# Substitutions in a minibinder against a Sphingobacteriaceae sigma-70 factor

The starting design is a 65-residue, four-helix minibinder that sits against a mostly helical surface of an RNA polymerase sigma-70 factor from Sphingobacteriaceae. None of these binders has been made or assayed; all structures and binding effects are predictions.

Target sequence: MSVKSLKSESEEYLILLVKEGDYTAFDELYNRHWSALYGMAYNILRDHSSSKDIVQDIFIWFWEHRDQWNLTSCKGYLLTAVRFKTANYIRANKARNEFYLGISQKDRAPIDESMLMEVRQLESLIHRITEELPERCREVFSMSRFEQLSNKEIAEKMNISEKTVEGHITAALKKMKEKLGKGNPILFFFF

Starting design: SSLLVLKLLSEGNVKEAFSKLVREKGVSRENVRSFMKEFADVLGVDDEDFIEEMARFWYKWLKYR

Backbone model:
């Protein structure tokens, strides 16, 4: 028996099928998106197990709540979910490690950045860091984070390899982490 | 409310979508917390300490932009 192919079907149609309990449509959505989600989590966590678990949790949640969705596209939802869950994992893991090492969680609660000018200064700093990047790196980072293009789309638009796109993103992320620090929540809206 | 959140998330710019929703209701700590919890619930995140941290951050960001 041949398995029906949904590879050419629209995401909207796949979502409708998933709402009806169609596992084949769900597998197709998973296949389309898992690599991008995993890569996003892994670029931050650098850990296969936690990155895989985060992506799996996202798709399990999506499936279990499938009859509640009224979506024509799930890409934005999935990208946002991985950002939130990765940020949550980092915060929970950091607090747990600090408690285990004898550091008070109240003393390590989110730094009270009541200096709200710091938020605006941070946004300005992100733009300045972006402007300091080499031209190709800046273009790639902007397309990836502000225009939300995939690495494949960026590679095609700039006529370079996907590996080169990954290299530019990695360099940009390294620079951002150097200037901003790892634990700043605003970074998850740029990554 | 949850359907509107899902619709806006599907359109891709979470920062803009969240900002629009909060500003329409008025920027207050309670409104930001309420919308942040709604976003978190839709995304399957139920860590209240994390939700509060994100809400505090977004309140400051929206208040003083």
């Amino acid at each position: 028996m041949s398995v029906k192919s949904l590879k050419s079907e629209s995401e909207e149609y796949l979502i409708l099928l998933v709402k009806e309990g169609d596992y084949t449509a769900f597998d197709e959505l998973y296949n389309r998106h898992w690599s991008a989600l995993y890569g996003m989590a892994y670029n931050i966590l650098r850990d296969h197990s936690s990155s895989k678990d985060i992506v799996q949790d996202i798709f399990i949640w999506f499936w279990e709540h499938r009859d509640q969705w009224n979506l024509t596209s799930c890409k934005g939802y999935l990208l946002t979910a991985v950002r939130f869950k990765t940020a949550n994992y980092i915060r929970a893991n950091k607090a747990r490690n600090e408690f285990y090492l004898g550091i008070s969680q109240k003393d390590r609660a989110p730094i009270d950045e009541s200096m709200l000018m710091e938020v605006r200064q941070l946004e300005s700093l992100i733009h300045r860091i972006t402007e300091e990047l080499p031209e190709r790196c800046r273009e790639v980072f902007s397309m990836s984070r502000f225009e939300q293009l995939s690495n494949k789309e960026i590679a095609e638009k700039m006529n370079i390899s996907e590996k080169t796109v990954e290299g530019h993103i990695t360099a940009a992320l390294k620079k951002m982490k150097e200037k901003l620090g790892k634990g700043n929540p605003i970074l998850f809206f740029f990554f | 409310s949850s359907l509107l959140v899902l619709k806006l998330l599907s359109e891709g710019n979470v920062k803009e979508a969240f900002s629009k929703l909060v500003r329409e209701k008025g920027v207050s700590r309670e409104n930001v917390r309420s919308f942040m919890k709604e976003f978190a619930d839709v995304l399957g995140v139920d860590d209240e300490d994390f939700i509060e941290e994100m809400a505090r951050f977004w309140y400051k960001w929206l208040k003083y932009r």

Binder helix 1 lays L6, L9 and S10 along target W69, L71, Y77 and T80, and V14 of helix 2 also meets target T80. In helix 3, binder L43 rests among target Y77, T80, A81 and F84, while the backbone of binder V42 hydrogen-bonds to target W61 and Y77. Helix 4 presents an aromatic face and a salt bridge from binder E53 to target R91. This design is the first lead, and every substitution is in the binder.

## F50Y, E53D, R56M and R65H

Together, F50Y, E53D, R56M and R65H are likely to be detrimental to binding relative to the current lead. In the lead, binder F50 lies against target A87, N88 and R91, and binder E53 pairs with that arginine; binder R56 and R65 have no stable partners. The mutant cannot be placed reliably on the target, and no single substitution can be blamed. None is kept.

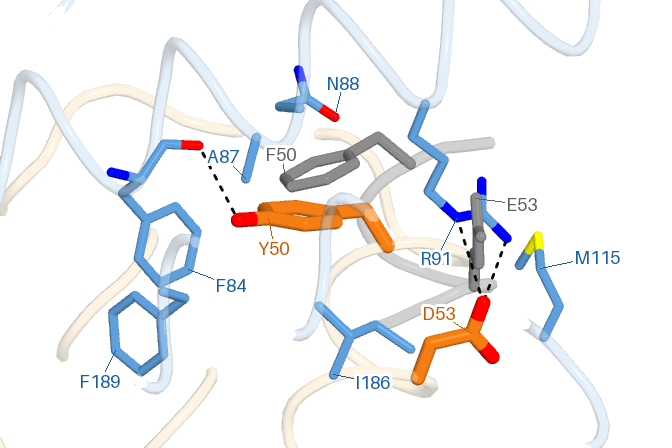
F50Y and E53D near target F84, A87, N88 and R91, with old side chains in gray, new ones in orange and target residues in blue. Here and below, any dashes link polar atoms that lie close in one sampled model; the text goes by what most predictions agree on, which may be fewer bonds.

## Y64N

In the Y64N mutant, predicted recognition of the target is about equal to that of the current lead. The tyrosine, near the end of helix 4, leans on target L116, whereas the smaller, polar asparagine finds no lasting contact. The ring therefore appears to contribute little. The lead is unchanged.

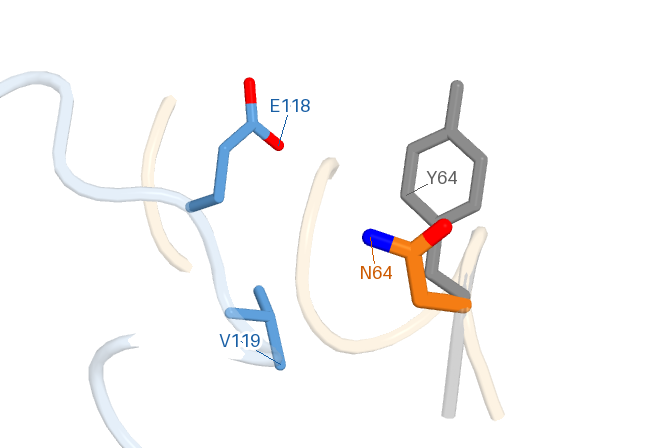
Y64N near target E118 and V119, with the old binder laid onto the new pose.

## L43K

Bearing the L43K substitution, the binder is predicted to bind far less strongly than the current lead. Leucine fills a largely nonpolar patch formed by target Y77, T80, A81 and F84, and with lysine no dependable binding mode emerges. The likely cause is the cost of burying a charge in place of a well-fitted hydrocarbon branch. L43 stays.

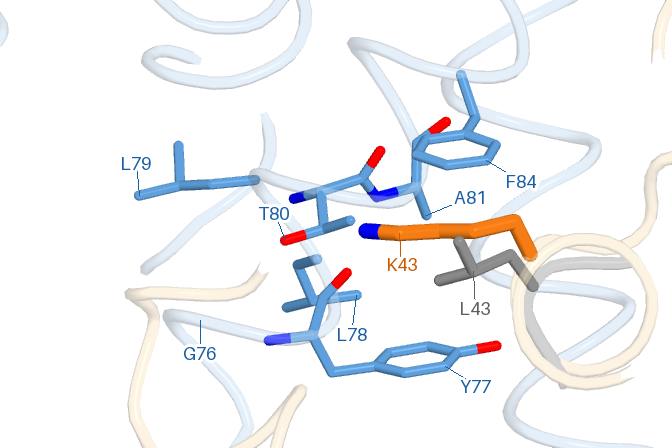
L43K among target Y77, T80, A81 and F84, with the mutant laid onto the earlier design's pose.

## E53D

The computed affinity conferred by E53D roughly equals that of the current lead. Aspartate is a methylene shorter than glutamate but still forms the salt bridge to target R91. Elsewhere, binder W61 gains target F190 and binder Y64 loses target L116. Either acid seems adequate, which suggests that the first mutant's loss involves its other substitutions. E53 is retained.

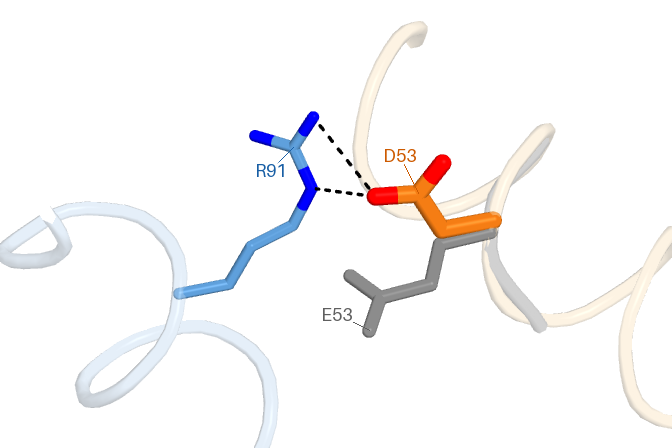
E53D beside target R91, with the old binder laid onto the new pose.

## F57W

With F57W, the resulting binder is modelled as about as tight as the current lead. The phenylalanine in helix 4 contacts target I186; the larger indole keeps that contact and spreads over target S114, M115, V119, L122 and F190. Binder F39 and W61 pick up target T80 and F190, respectively, while binder Y64 leaves target L116. The broader footprint brings no evident advantage, and F57 stays.

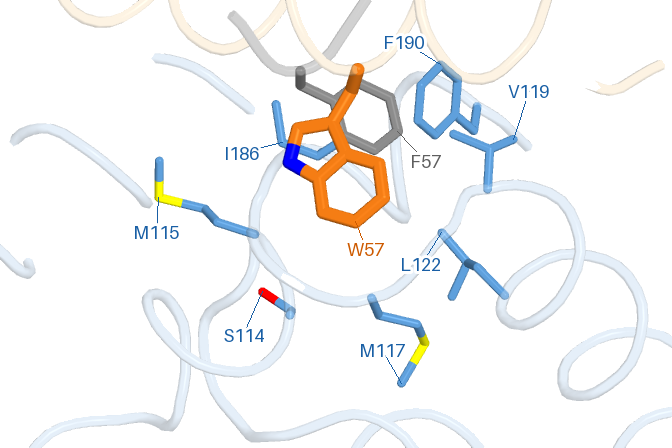
F57W with target S114, M115, V119, L122, I186 and F190.

## Y64S

The predicted consequence of Y64S is binding preserved at about the level of the current lead. Serine sits against target R120, where tyrosine meets target L116. Binder F39 gains target T80, F84 and F189, and binder V45 loses target N88. As with asparagine, the aromatic ring seems dispensable, but the lead does not change.

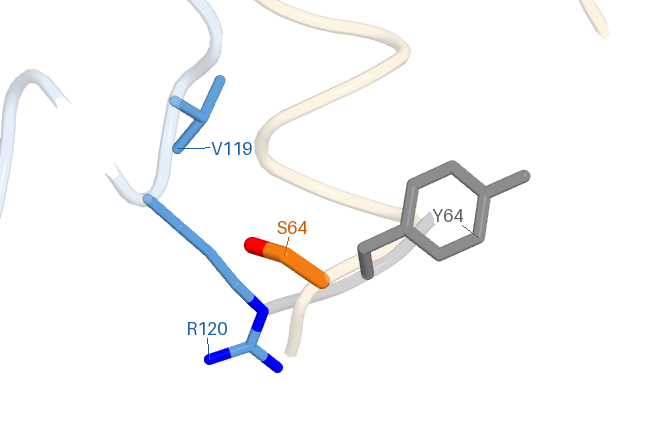
Y64S near target V119 and R120, with the old binder laid onto the new pose.

## S10T

S10T is likely to be beneficial for binding relative to the current lead. Both side chains contact target L71 from helix 1, so the differences lie elsewhere. Binder K15 gains target F190, and binder F39 gains target T80 and F84, while binder L43, V45 and Y64 lose target T80, N88 and L116, respectively. The added methyl group may shift how the binder settles, though the contacts do not establish a cause. This mutant becomes the lead.

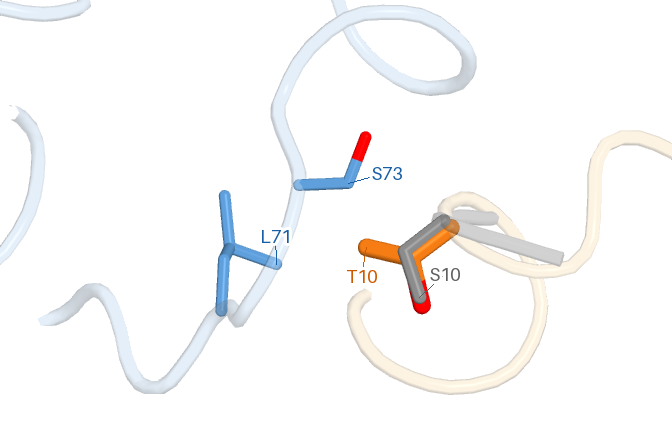
S10T beside target L71 and S73, with the old binder laid onto the new pose.

## L43A

In the L43A mutant, predicted recognition is far poorer than in the current lead. Leucine here nestles against target Y77, A81 and F84, whereas the alanine mutant has no well-defined position on the target. Alanine adds no charge, so taken with L43K, this suggests that the patch needs enough nonpolar bulk to fill it. Leucine is kept.

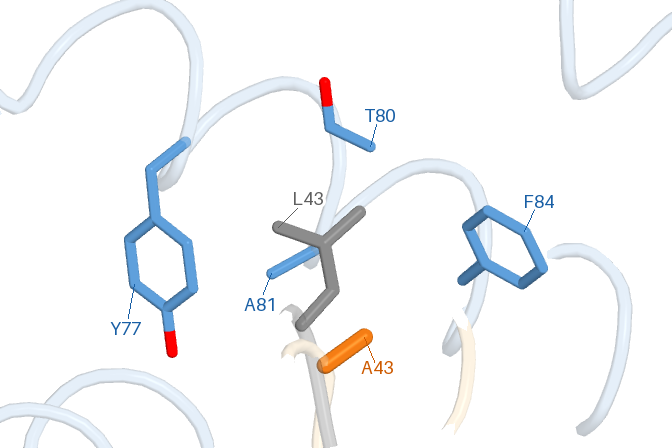
L43A with target Y77, T80, A81 and F84.

## V42L

Bearing V42L, the binder is expected to bind less strongly than the current lead. The backbone hydrogen bonds to target W61 and Y77 persist, but the longer side chain moves its packing from target Y77 to W69. Binder G44 loses its backbone hydrogen bond to target K85, and binder K15 parts from target F190. These losses may outweigh the new contact in this background. The lead keeps V42.

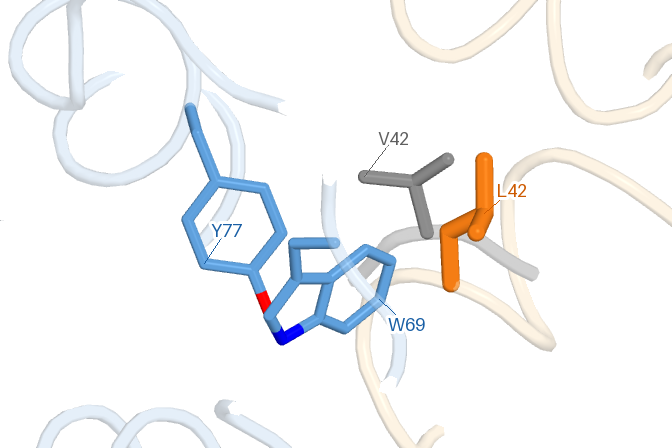
V42L with target W69 and Y77.

## W61Y

The modelled affinity conferred by W61Y falls far below that of the current lead. In the lead, binder W61 extends from helix 4 to target E123, I126, F146 and F190. With tyrosine, the arrangement of the complex is uncertain. The smaller phenol probably cannot cover this broad, mostly hydrophobic surface as the indole does. Tryptophan stays.

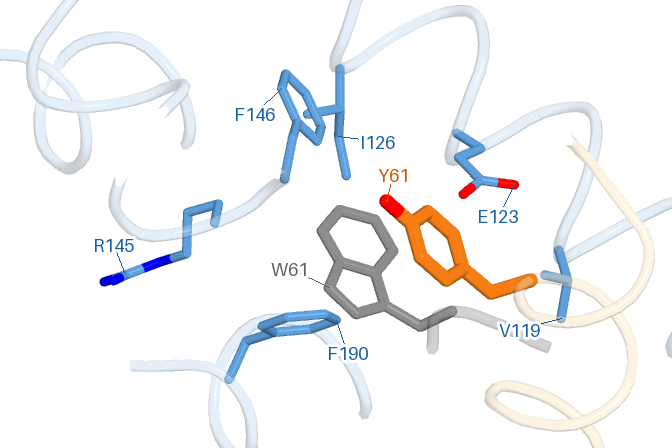
W61Y near target E123, I126, F146 and F190, with the mutant laid onto the earlier design's pose.

## L3D, T10S, V42L and Y64S

When L3D, T10S, V42L and Y64S are combined, the result is predicted to be a tighter binder than the current lead. Binder position 3 trades a glancing contact with target Q68 for one with N70, and position 64 similarly moves from target E123 to R120. The restored serine at position 10 only brushes target L71, S73, G76 and Y77, where threonine rests on L71. Binder L42 keeps the backbone hydrogen bonds, while binder F39 loses target T80, F84 and F189.

These contacts do not explain the gain. Individually, V42L is unfavorable and Y64S neutral, T10S reverses a favorable change, and L3D has not been isolated, so the effects may depend on one another. The whole set is carried forward as the new lead.

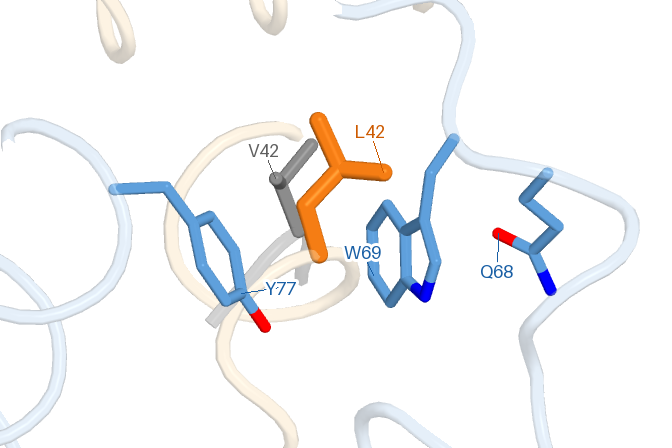
V42L with target Q68, W69 and Y77.

## K7L, S10N, K15T and K60R

The predicted consequence of K7L, S10N, K15T and K60R is greatly weakened binding compared with the current lead. Binder position 7 has no regular partner before or after, and N10, like serine, only skims the target loop around L71. Binder K15 lies against target F190, whereas T15 merely grazes F189 and F190. Position 60 shifts its marginal contact from target E118 and V119 to M115. Binder E53 and M54 also lose their packing against target R91 and I186, respectively. Looser packing in several places may be responsible, but no substitution is isolated, and none is kept.

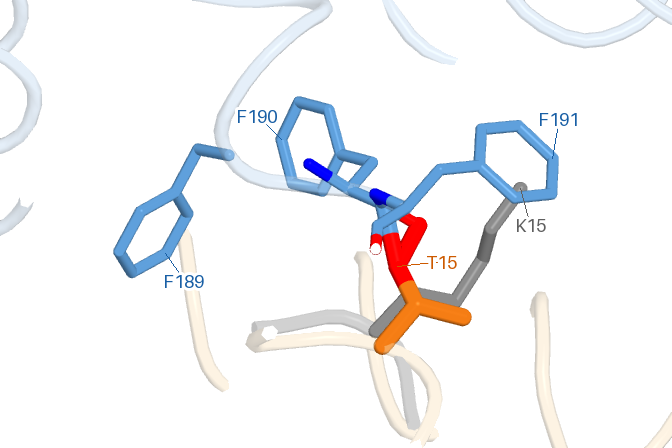
K15T near target F189, F190 and F191, with the old binder laid onto the new pose.

## V14F

Relative to the current lead, V14F is likely to benefit binding. Valine in helix 2 contacts target T80 and F189; phenylalanine keeps target T80 and reaches F84 and F190, plausibly joining these separate stretches in an aromatic cluster. Binder S10 also gains hydrogen bonds to the backbone of target T72 and S73. Those gains appear to outweigh the contacts that binder L9, K15 and A40 lose with target T80, F190 and F84, respectively. This mutant becomes the lead.

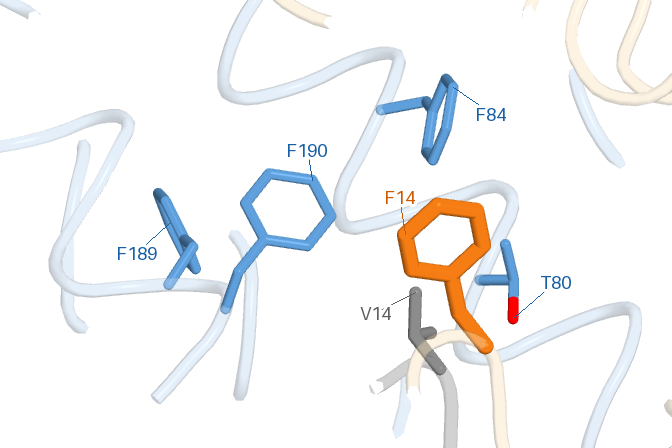
V14F with target T80, F84, F189 and F190.

## K60L

In the K60L mutant, computed recognition is about equal to that of the current lead. Lysine meets target V119, and leucine adds target I111, M115 and L116. Binder M54 and R56 gain target F189 and I111, respectively, and binder F57 moves from target V119 to I186. As with F57W, extra nonpolar contact around target M115 seems to add little. K60 stays.

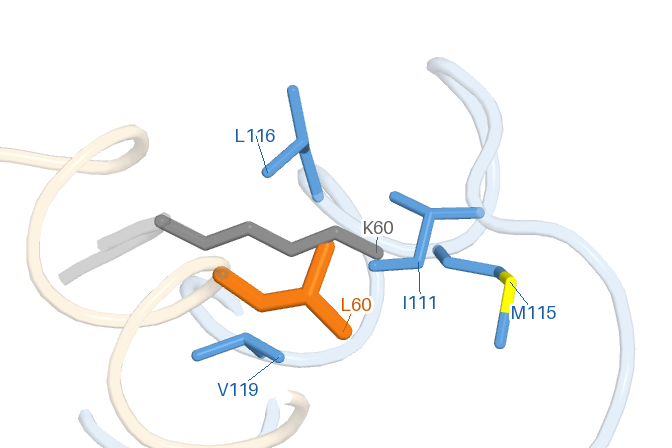
K60L with target I111, M115, L116 and V119.

## L42Y

Bearing L42Y, the binder is predicted to bind about as strongly as the current lead. Tyrosine retains the backbone hydrogen bonds to target W61 and Y77 and adds contact with target W69. Binder L6 and L9 gain target N70 and T80, respectively, and the backbone of binder G12 bonds to target Q148. However, binder S10 loses its hydrogen bonds and binder F50 loses target F84. The changes may offset each other, and L42 is retained.

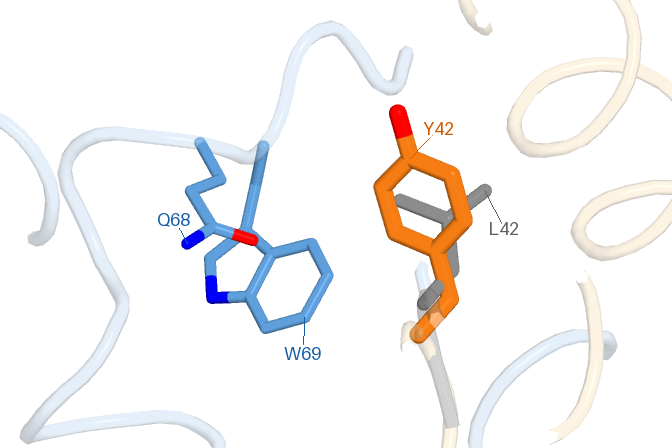
L42Y beside target Q68 and W69.

## N13M, L43R, V45I and R56M

The expected affinity conferred by N13M, L43R, V45I and R56M trails that of the current lead by a wide margin. In the lead, binder N13 lightly contacts target Q148, binder V45 skirts target F84, K85 and N88, and binder R56 has no consistent partner. Binder L43, by contrast, is seated among target Y77, T80, A81 and F84. The mutant yields no trustworthy placement. Given L43K and L43A, the arginine is the likeliest cause, although it is not isolated here. The lead stands.

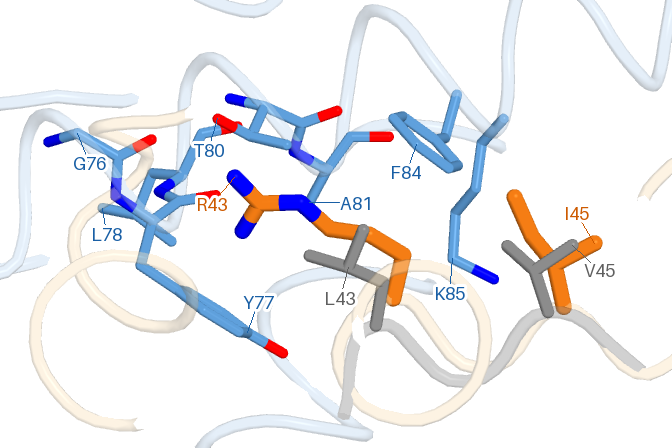
L43R and V45I near target Y77, T80, A81, F84 and K85, with the mutant laid onto the earlier design's pose.

## The design carrying L3D, V14F, V42L and Y64S

The best design overall carries L3D, V14F, V42L and Y64S, with position 10 back at serine. It is predicted to bind far better than the starting design, and its interface is modelled with confidence.

Final design: SSDLVLKLLSEGNFKEAFSKLVREKGVSRENVRSFMKEFADLLGVDDEDFIEEMARFWYKWLKSR

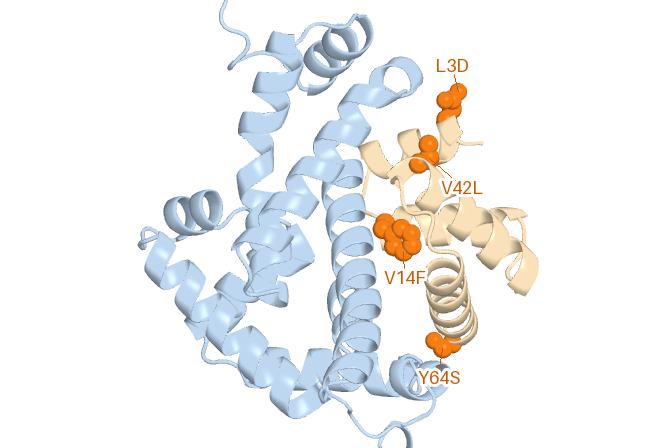
The whole final complex, with the target in pale blue, the binder in pale orange and the side chains that differ from the start as orange spheres.

## What the target wants from a binder

The predictions favor a hydrophobic core with leucine at binder position 43 against target Y77, T80, A81 and F84, and phenylalanine at position 14 spanning target T80, F84 and F190. They also favor tryptophan over tyrosine at binder position 61, which meets target V119 in the final model. Binder F50, M54 and W58 extend the core, though none is varied alone.

Polar contacts surround this core. The binder backbone at positions 42 and 44 bonds to target W61, Y77 and K85, and binder D47, D49 and E53 pair with target R91, with either acid serving at position 53. A small hydroxyl side chain suits position 10 beside the target loop at L71 to S73, although the best choice there and at position 42 appears to depend on the background. Position 64 tolerates small polar residues.

The predictions argue against charging or truncating binder position 43 and against shrinking the ring at position 61. They show no clear reward for added hydrophobic contact at positions 57 and 60, so where the binder places its nonpolar bulk seems to matter more than how much of the target it touches.